User: The target is a bacterial BLUF domain-containing protein, possibly just one domain of it: MRTIYQSTDDLGHTLRALKMTKEGHNDPVYMGLVIQDREVLFRTRENSSRDFVLQKIKEFVAGNATSLVSQPA
The starting binder is an antibody Fv: VH: EVQLVESGAEVKKPGSSVKVSCKASGGTSDDLAITWVRQAPGQGLEWVGGFSSVLDLVNYAQKFQGRVTITADESTSTAYMELTSLTSEDTAVYYCARGKGLLYVAFDPWGQGTLVTVSS VL: DIQLTQSPSSLSASVGDRVTITCQASQDIYFSLNWYQQKPGKAPNLLIYDTDTLQTGVPSRFRGSGSGTDFTFTISSLQPEDIATYYCQQSPGSRTTFGQGTRLEIK

Predicted starting complex, target first:
Amino acid sequence: MRTIYQSTDDLGHTLRALKMTKEGHNDPVYMGLVIQDREVLFRTRENSSRDFVLQKIKEFVAGNATSLVSQPA
Amino acid sequence: EVQLVESGAEVKKPGSSVKVSCKASGGTSDDLAITWVRQAPGQGLEWVGGFSSVLDLVNYAQKFQGRVTITADESTSTAYMELTSLTSEDTAVYYCARGKGLLYVAFDPWGQGTLVTVSS
Amino acid sequence: DIQLTQSPSSLSASVGDRVTITCQASQDIYFSLNWYQQKPGKAPNLLIYDTDTLQTGVPSRFRGSGSGTDFTFTISSLQPEDIATYYCQQSPGSRTTFGQGTRLEIK
């Protein structure tokens, strides 16, 4: 498992994408994470598309899905 | 293919501490994502805390904050859970489990469990 | 501080019956709900993760569904080896909790 993308914004959100290889499979899968203050605020499902997971974590931070505004602490 | 082997059962007195180990073997990755879950006799599952080497994160359930310390030795693929100030309410089987990729993902596989008995 | 409430707490059913267990979260957990089976004296065993994804090697009679706060676990045709306690578990972030468990018995 490897981090293939990481960016931290001015508000302390760390956007991270992980590349994983499933046991018995050659095709990689990806997972996106949003981290703040040592807590994971959001994660994606496993997905075969790197760009999809990156889009989802960026959308979460931007508030386009409104999940960030309603996120409990 | 990955196997988790925990340290043996322990009998402890109230006020003492216990440290349970969990060794991962059979994998090819240096990554370690281990969680700890306990189960008192006849009771349900209760999360204690966990560690992910990939994320460099350690988190504890609020109930155990201040009494539990979770550490890992990545060179030996071994995680440790230390619980202090034991009472009889801490009597339980303590499981370690590996996170599917990450600490907060589903857990597979699980260790065999370590019975910790706290009695005077 | 997310609470999971399973229903029912226990049930009895006959071999071949359809069994349904629900799990309700105290807040939106999106898709991050998993199901485990535990037999007496053994560690829990992962059946379903991320709402509806079947773990490798798990029989197809086990299914999961739901979203948000309301999740369902179904056994389409109960088998004798399915006697166990079933737990839901949530992990939408860096913390996790388990439901209280549902004890399933065969009539």
Where do they meet?

Reply: Mainly on the target's strands and adjoining loops. The heavy chain covers R16, R38 and a hydrophobic patch including M1, L18, M31 and L33, while the light chain follows the stretch from E39 to R45. H: and L: mark the antibody chains, each numbered sequentially, and unprefixed residues are the target's. All structures and binding effects here are computed, so they may be mistaken.

User: The starting design is the current lead. Does the swap L:T53→N make it bind more tightly or more loosely?

Reply: Neither; it is predicted to bind about as well. Both small polar side chains only graze R45 from CDR-L2, so little changes and the swap is not kept.

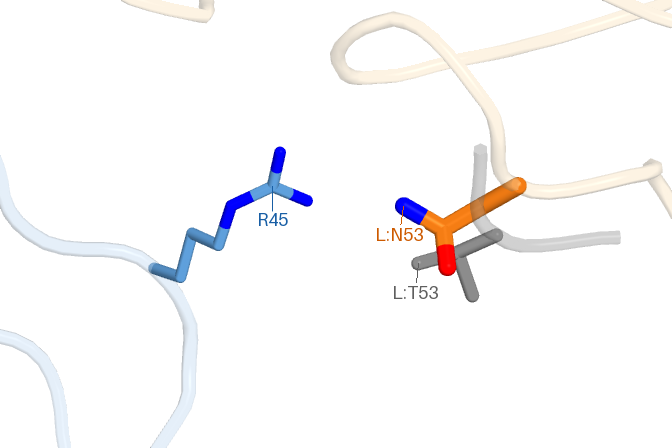
L:T53→N beside R45, with the old side chain gray, the new one orange and the target blue. The close-ups each come from a single predicted structure, whose polar contacts are dashed; the text counts only contacts that most of the models share.

User: Does H:L57→I hurt binding?

Reply: No, predicted binding is essentially unchanged. Either isomer rests against R38 from CDR-H2, so the branching seems unimportant here. Leucine stays.

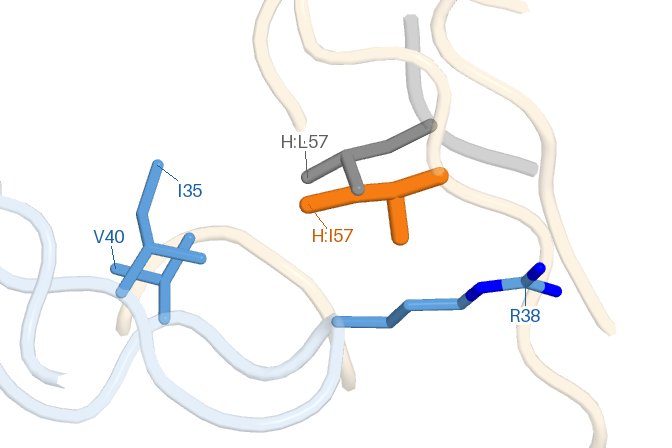
H:L57→I with I35, R38 and V40.

User: Say what L:S32→K, L:D52→R and L:S94→M do to the interaction.

Reply: They are predicted to loosen it greatly, and no reliable complex emerges. In the lead, L:S32 in CDR-L1 hydrogen-bonds to R43, L:D52 in CDR-L2 forms a salt bridge with R45, and L:S94 in CDR-L3 hydrogen-bonds to E39 and V40. New positive charges facing arginines plausibly repel, though no swap is isolated.

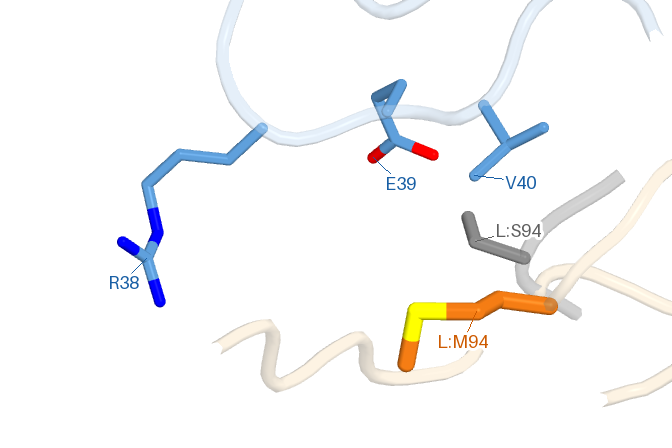
L:S94→M with R38, E39 and V40.

User: Is binding tighter or looser with H:G101→V, L:Y30→Q and L:G93→F?

Reply: Neither, by prediction, so the lead stands. Replacing the glycines adds packing, against M20 and M31 in CDR-H3 and against V40 and R43 in CDR-L3. But L:Q30 loses the tyrosine's faint touch on F60, and contacts with R16, L33 and T44 lapse elsewhere. Gains and losses may cancel.

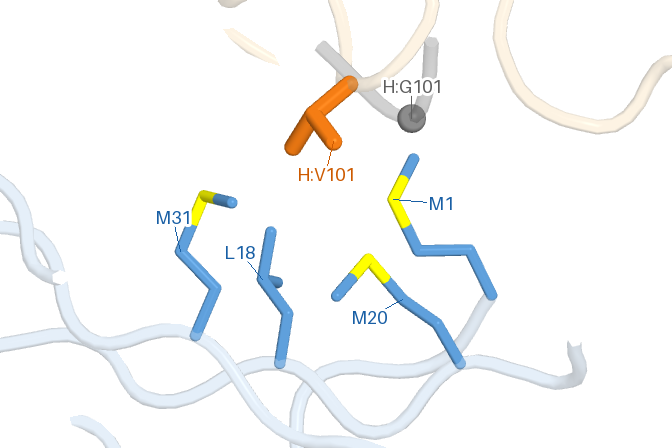
H:G101→V with M1, L18, M20 and M31.

User: Does L:S94→E hurt binding?

Reply: Yes, it is predicted to. Serine fits against E39 and V40, hydrogen-bonding to the former and to the latter's backbone. Glutamate merely brushes V40, probably because it is longer and shares the charge of E39.

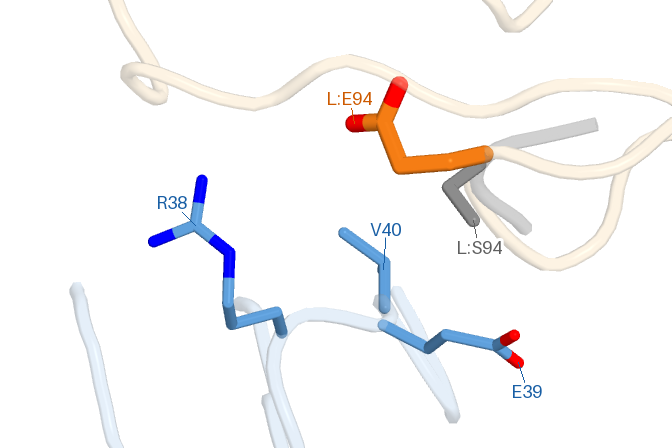
L:S94→E with R38, E39 and V40.

User: What do H:V54→L, L:G93→T and L:R95→N do?

Reply: Nothing notable; the modelled interaction holds, and none is kept. In CDR-H2, leucine preserves valine's packing against M1 and L18 and its backbone bond to R16. In CDR-L3, threonine only skims V40 and L41, and asparagine gives up the salt bridge to E39. That bridge seems dispensable here, perhaps offset by a new backbone bond between H:D56 and R38.

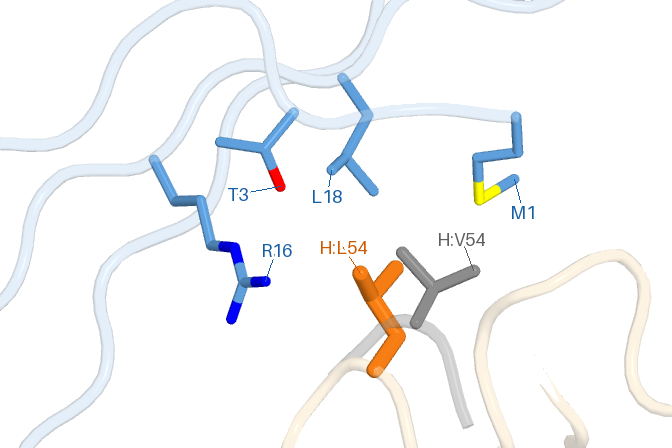
H:V54→L with M1, T3, R16 and L18.

User: Does the next trial, L:D50→Q, bind more tightly or more loosely?

Reply: More loosely, the prediction says. This CDR-L2 aspartate makes a salt bridge with R43 and a backbone hydrogen bond with R45, whereas neutral glutamine hardly reaches either. A negative charge appears to suit the spot between these arginines.

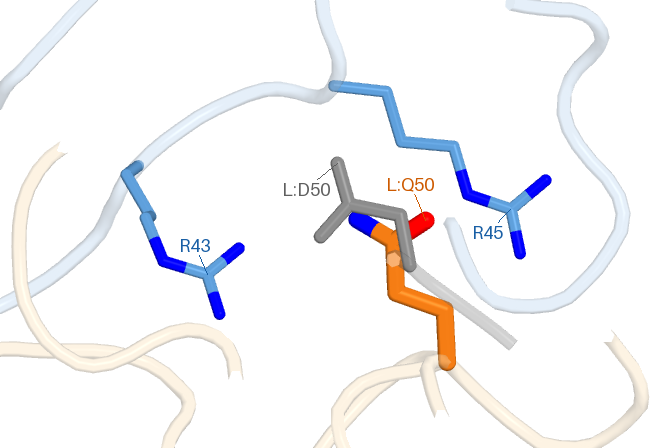
L:D50→Q with R43 and R45.

User: Does L:Y30→F hurt binding?

Reply: No, computed binding is much the same. Without its hydroxyl, this CDR-L1 ring goes from grazing F60 to lying against F42, while L:S32 loses its hydrogen bond to R43. The trade looks even, and tyrosine stays.

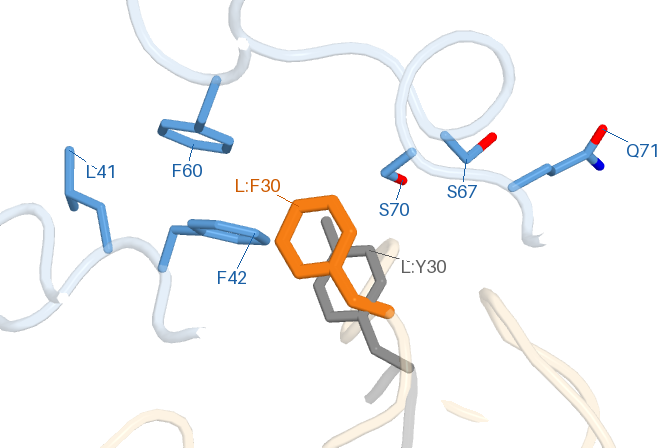
L:Y30→F with nearby residues including L41, F42 and F60.

User: Say what H:Y104→D, L:S91→Y and L:G93→A do.

Reply: They loosen the predicted interaction. Neither residue at H:104 in CDR-H3 holds the target steadily, and alanine, like glycine, just brushes V40. In CDR-L3, L:Y91 replaces serine's backbone bond to R43 with packing and another hydrogen bond. However, the binder shifts and loses contacts with M31 and L33, possibly to accommodate the larger ring.

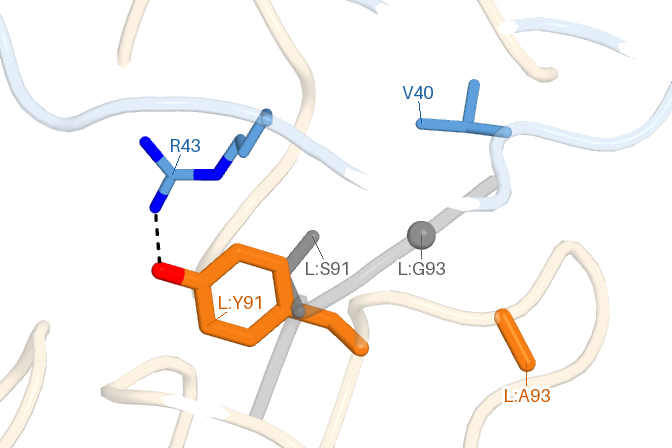
L:S91→Y and L:G93→A with V40 and R43.

User: Tighter or looser with H:V105→E, L:S91→A and L:G93→Y?

Reply: Looser, as modelled. In CDR-H3, glutamate keeps valine's contact with R43 but loses M31, a poor partner for a charge. L:A91 drops the bond to R43, and although L:Y93 settles against V40 and L41, neighbouring L:S94 loses its grip on V40. Any of these could contribute.

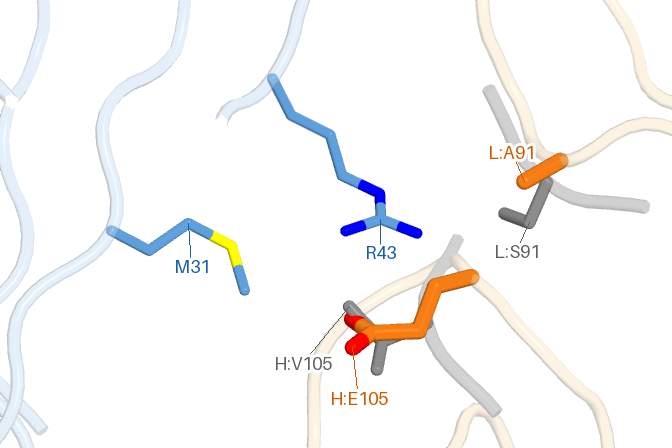
H:V105→E and L:S91→A with M31 and R43.

User: Do H:L55→P, H:Y104→F and L:D50→T hurt binding?

Reply: Yes, severely by prediction, leaving no dependable structure. Threonine removes the charge that pairs with R43, and proline may distort CDR-H2 where leucine lies against R16 and L33. The part played by removing the hydroxyl at H:104 is unknown.

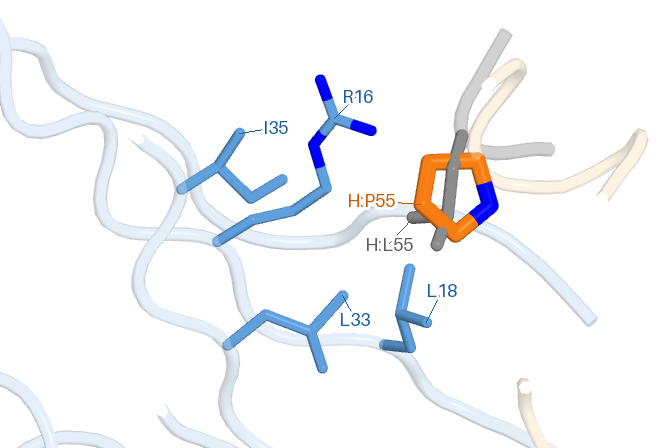
H:L55→P with R16, L18, L33 and I35.

User: What do H:L55→I, L:D52→G and L:T53→S do?

Reply: They tighten the predicted interaction, and this becomes the current lead. Isoleucine loses L33 but stays against R16 and adds a backbone hydrogen bond to it. Glycine gives up the R45 salt bridge, serine grazes R45 as threonine did, and L:Y30 now leans on F60. The contacts don't clearly explain the gain, but the bridge from L:52 is evidently not essential.

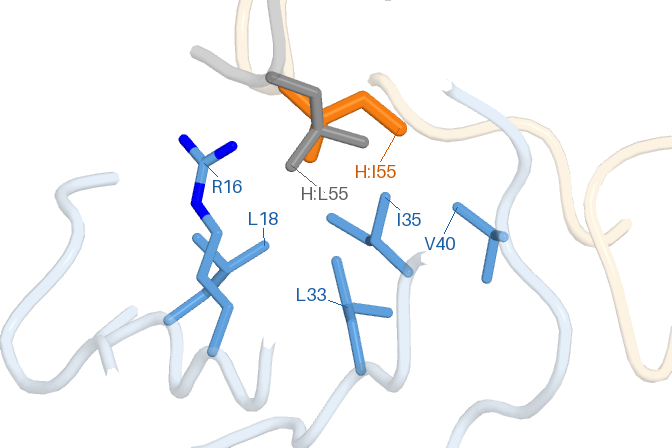
H:L55→I with R16, L18, L33, I35 and V40.

User: Is binding tighter or looser with H:I55→E, H:Y104→L and H:V105→D?

Reply: Far looser, in the model. Glutamate leaves R16 for V40 and a salt bridge with R43, while L:D50 loses its own bridge to R43. H:Y104, which in this lead rests against V40 and R43, gives way to a leucine with only a backbone bond to R43, and H:D105 loses valine's packing there. Adding acids near arginines seems no substitute for a hydrophobic fit.

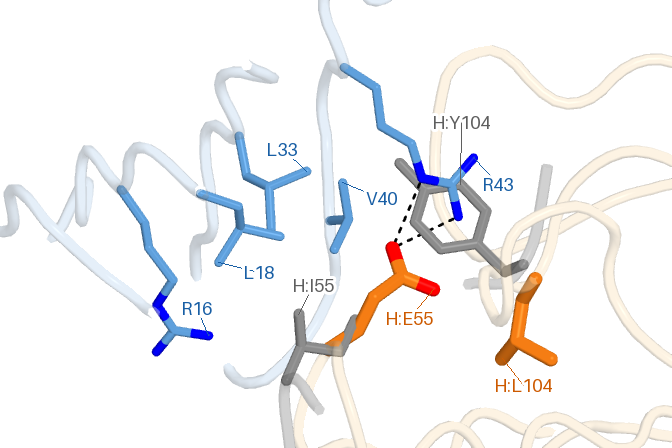
H:I55→E and H:Y104→L with R16, L18, L33, V40 and R43.

User: Does L:P92→L hurt binding?

Reply: No, it is predicted to help, and it joins the current lead. Leucine keeps this CDR-L3 position's backbone-to-backbone bond with R43 and reaches F42, while L:S91 gains a hydrogen bond to R43. The likely benefit is covering an aromatic side chain without disturbing the backbone pairing.

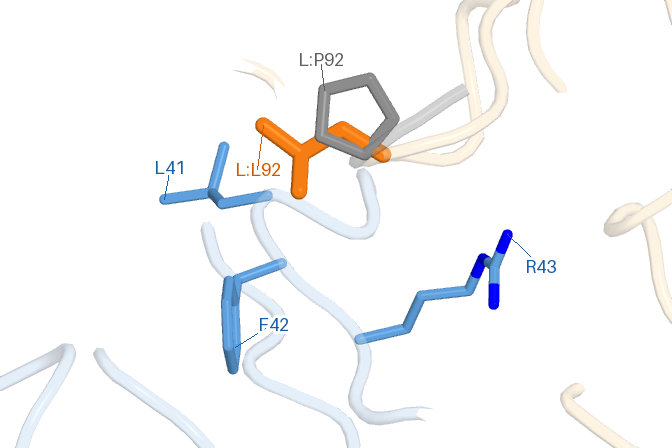
L:P92→L with L41, F42 and R43.

User: Say what H:I55→L, H:V105→I and L:L92→F do.

Reply: They loosen the computed interaction sharply. H:L55 trades R16 for L33, and H:I105 touches M31 and R43 just as valine does. L:F92 loses both the close fit to F42 and the backbone bond to R43, suggesting the ring is too bulky, though it isn't tested alone.

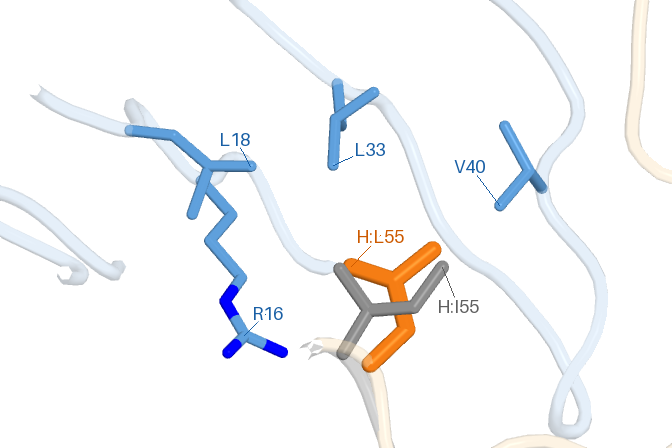
H:I55→L with R16, L18, L33 and V40.

User: Tighter or looser with H:S52→I, L:S32→A and L:G52→D?

Reply: Tighter, by prediction, and all three enter the current lead. The restored aspartate regains its salt bridge with R45, and alanine skims R43 as serine does by this stage. Neither residue at H:52 has a steady target contact, yet nearby H:I55 now also meets L18 and L33, so isoleucine may shape CDR-H2 indirectly. The credit can't be divided.

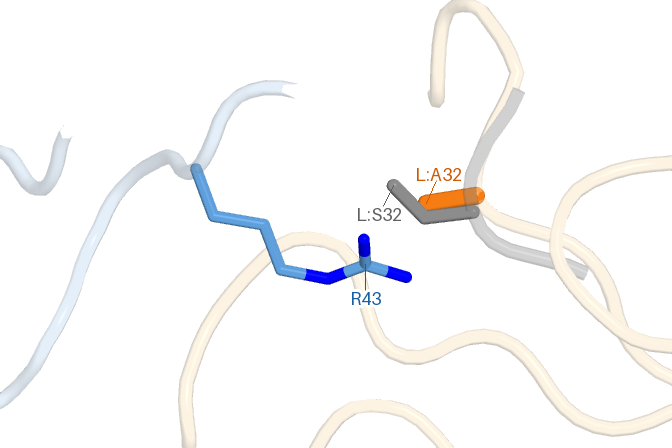
L:S32→A beside R43.

User: Do H:L103→Y, H:Y104→T and L:D50→Q hurt binding?

Reply: Yes, they are expected to. In CDR-H3, leucine nestles among M1, L18 and M31, whereas tyrosine meets M20, M31 and E46, and threonine loses the packing of H:Y104 against V40 and R43. Glutamine contacts R45 but lacks the R43 salt bridge, echoing its earlier solo trial. The binder also shifts, and H:I55 leaves R16 and L18.

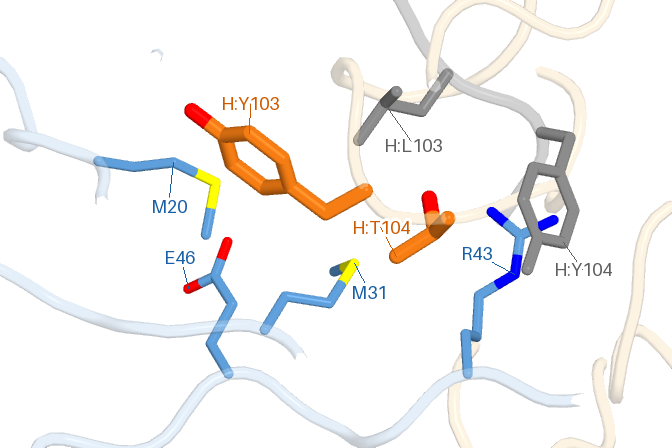
H:L103→Y and H:Y104→T with M20, M31, R43 and E46, the old binder overlaid on the new pose.

User: What do H:L102→A, H:Y104→S and L:F31→R do?

Reply: They greatly loosen the predicted interaction. H:102 makes only glancing contact either way, but serine abandons V40 and R43. In CDR-L1, phenylalanine lies across R43, T44 and R45, while arginine instead puts a like charge near R45. Losing both rings and adding repulsion probably explains much of the drop.

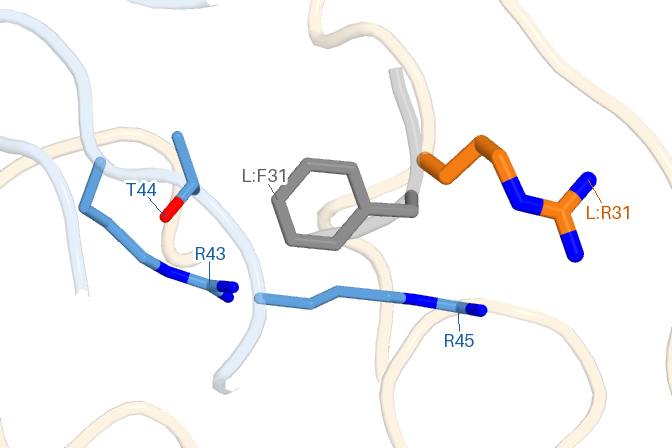
L:F31→R with R43, T44 and R45.

User: Which design comes out best, and what does this target want?

Reply: The best carries H:S52→I, H:L55→I, L:S32→A, L:T53→S and L:P92→L, with L:D52 back as it began. It is predicted to bind far better than the start, with a confidently modelled interface.

Its sequence is: VH: EVQLVESGAEVKKPGSSVKVSCKASGGTSDDLAITWVRQAPGQGLEWVGGFISVIDLVNYAQKFQGRVTITADESTSTAYMELTSLTSEDTAVYYCARGKGLLYVAFDPWGQGTLVTVSS VL: DIQLTQSPSSLSASVGDRVTITCQASQDIYFALNWYQQKPGKAPNLLIYDTDSLQTGVPSRFRGSGSGTDFTFTISSLQPEDIATYYCQQSLGSRTTFGQGTRLEIK

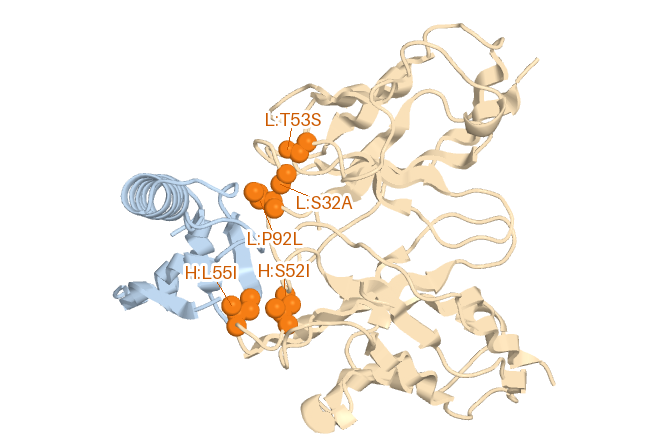
The final complex, with the target pale blue, the binder pale orange and side chains that differ from the start as orange spheres.

The predictions favor building around R43, with an acid at L:50, backbone bonds from L:91 and L:92, and packing from the rings of L:F31 and H:Y104. L:D52 adds a useful-looking but optional bridge to R45. They also favor leucine at L:92 against F42, a small serine at L:94 beside E39 and V40, and aliphatic side chains at H:54, H:55, H:103 and H:105 over the hydrophobic patch.

They disfavor neutralizing L:50 or putting glutamate at L:94. Less certainly, since these come from combined swaps, they argue against positive charges facing R43 and R45, acids at H:55 and H:105, proline at H:55, and bulky rings at L:91 and L:92.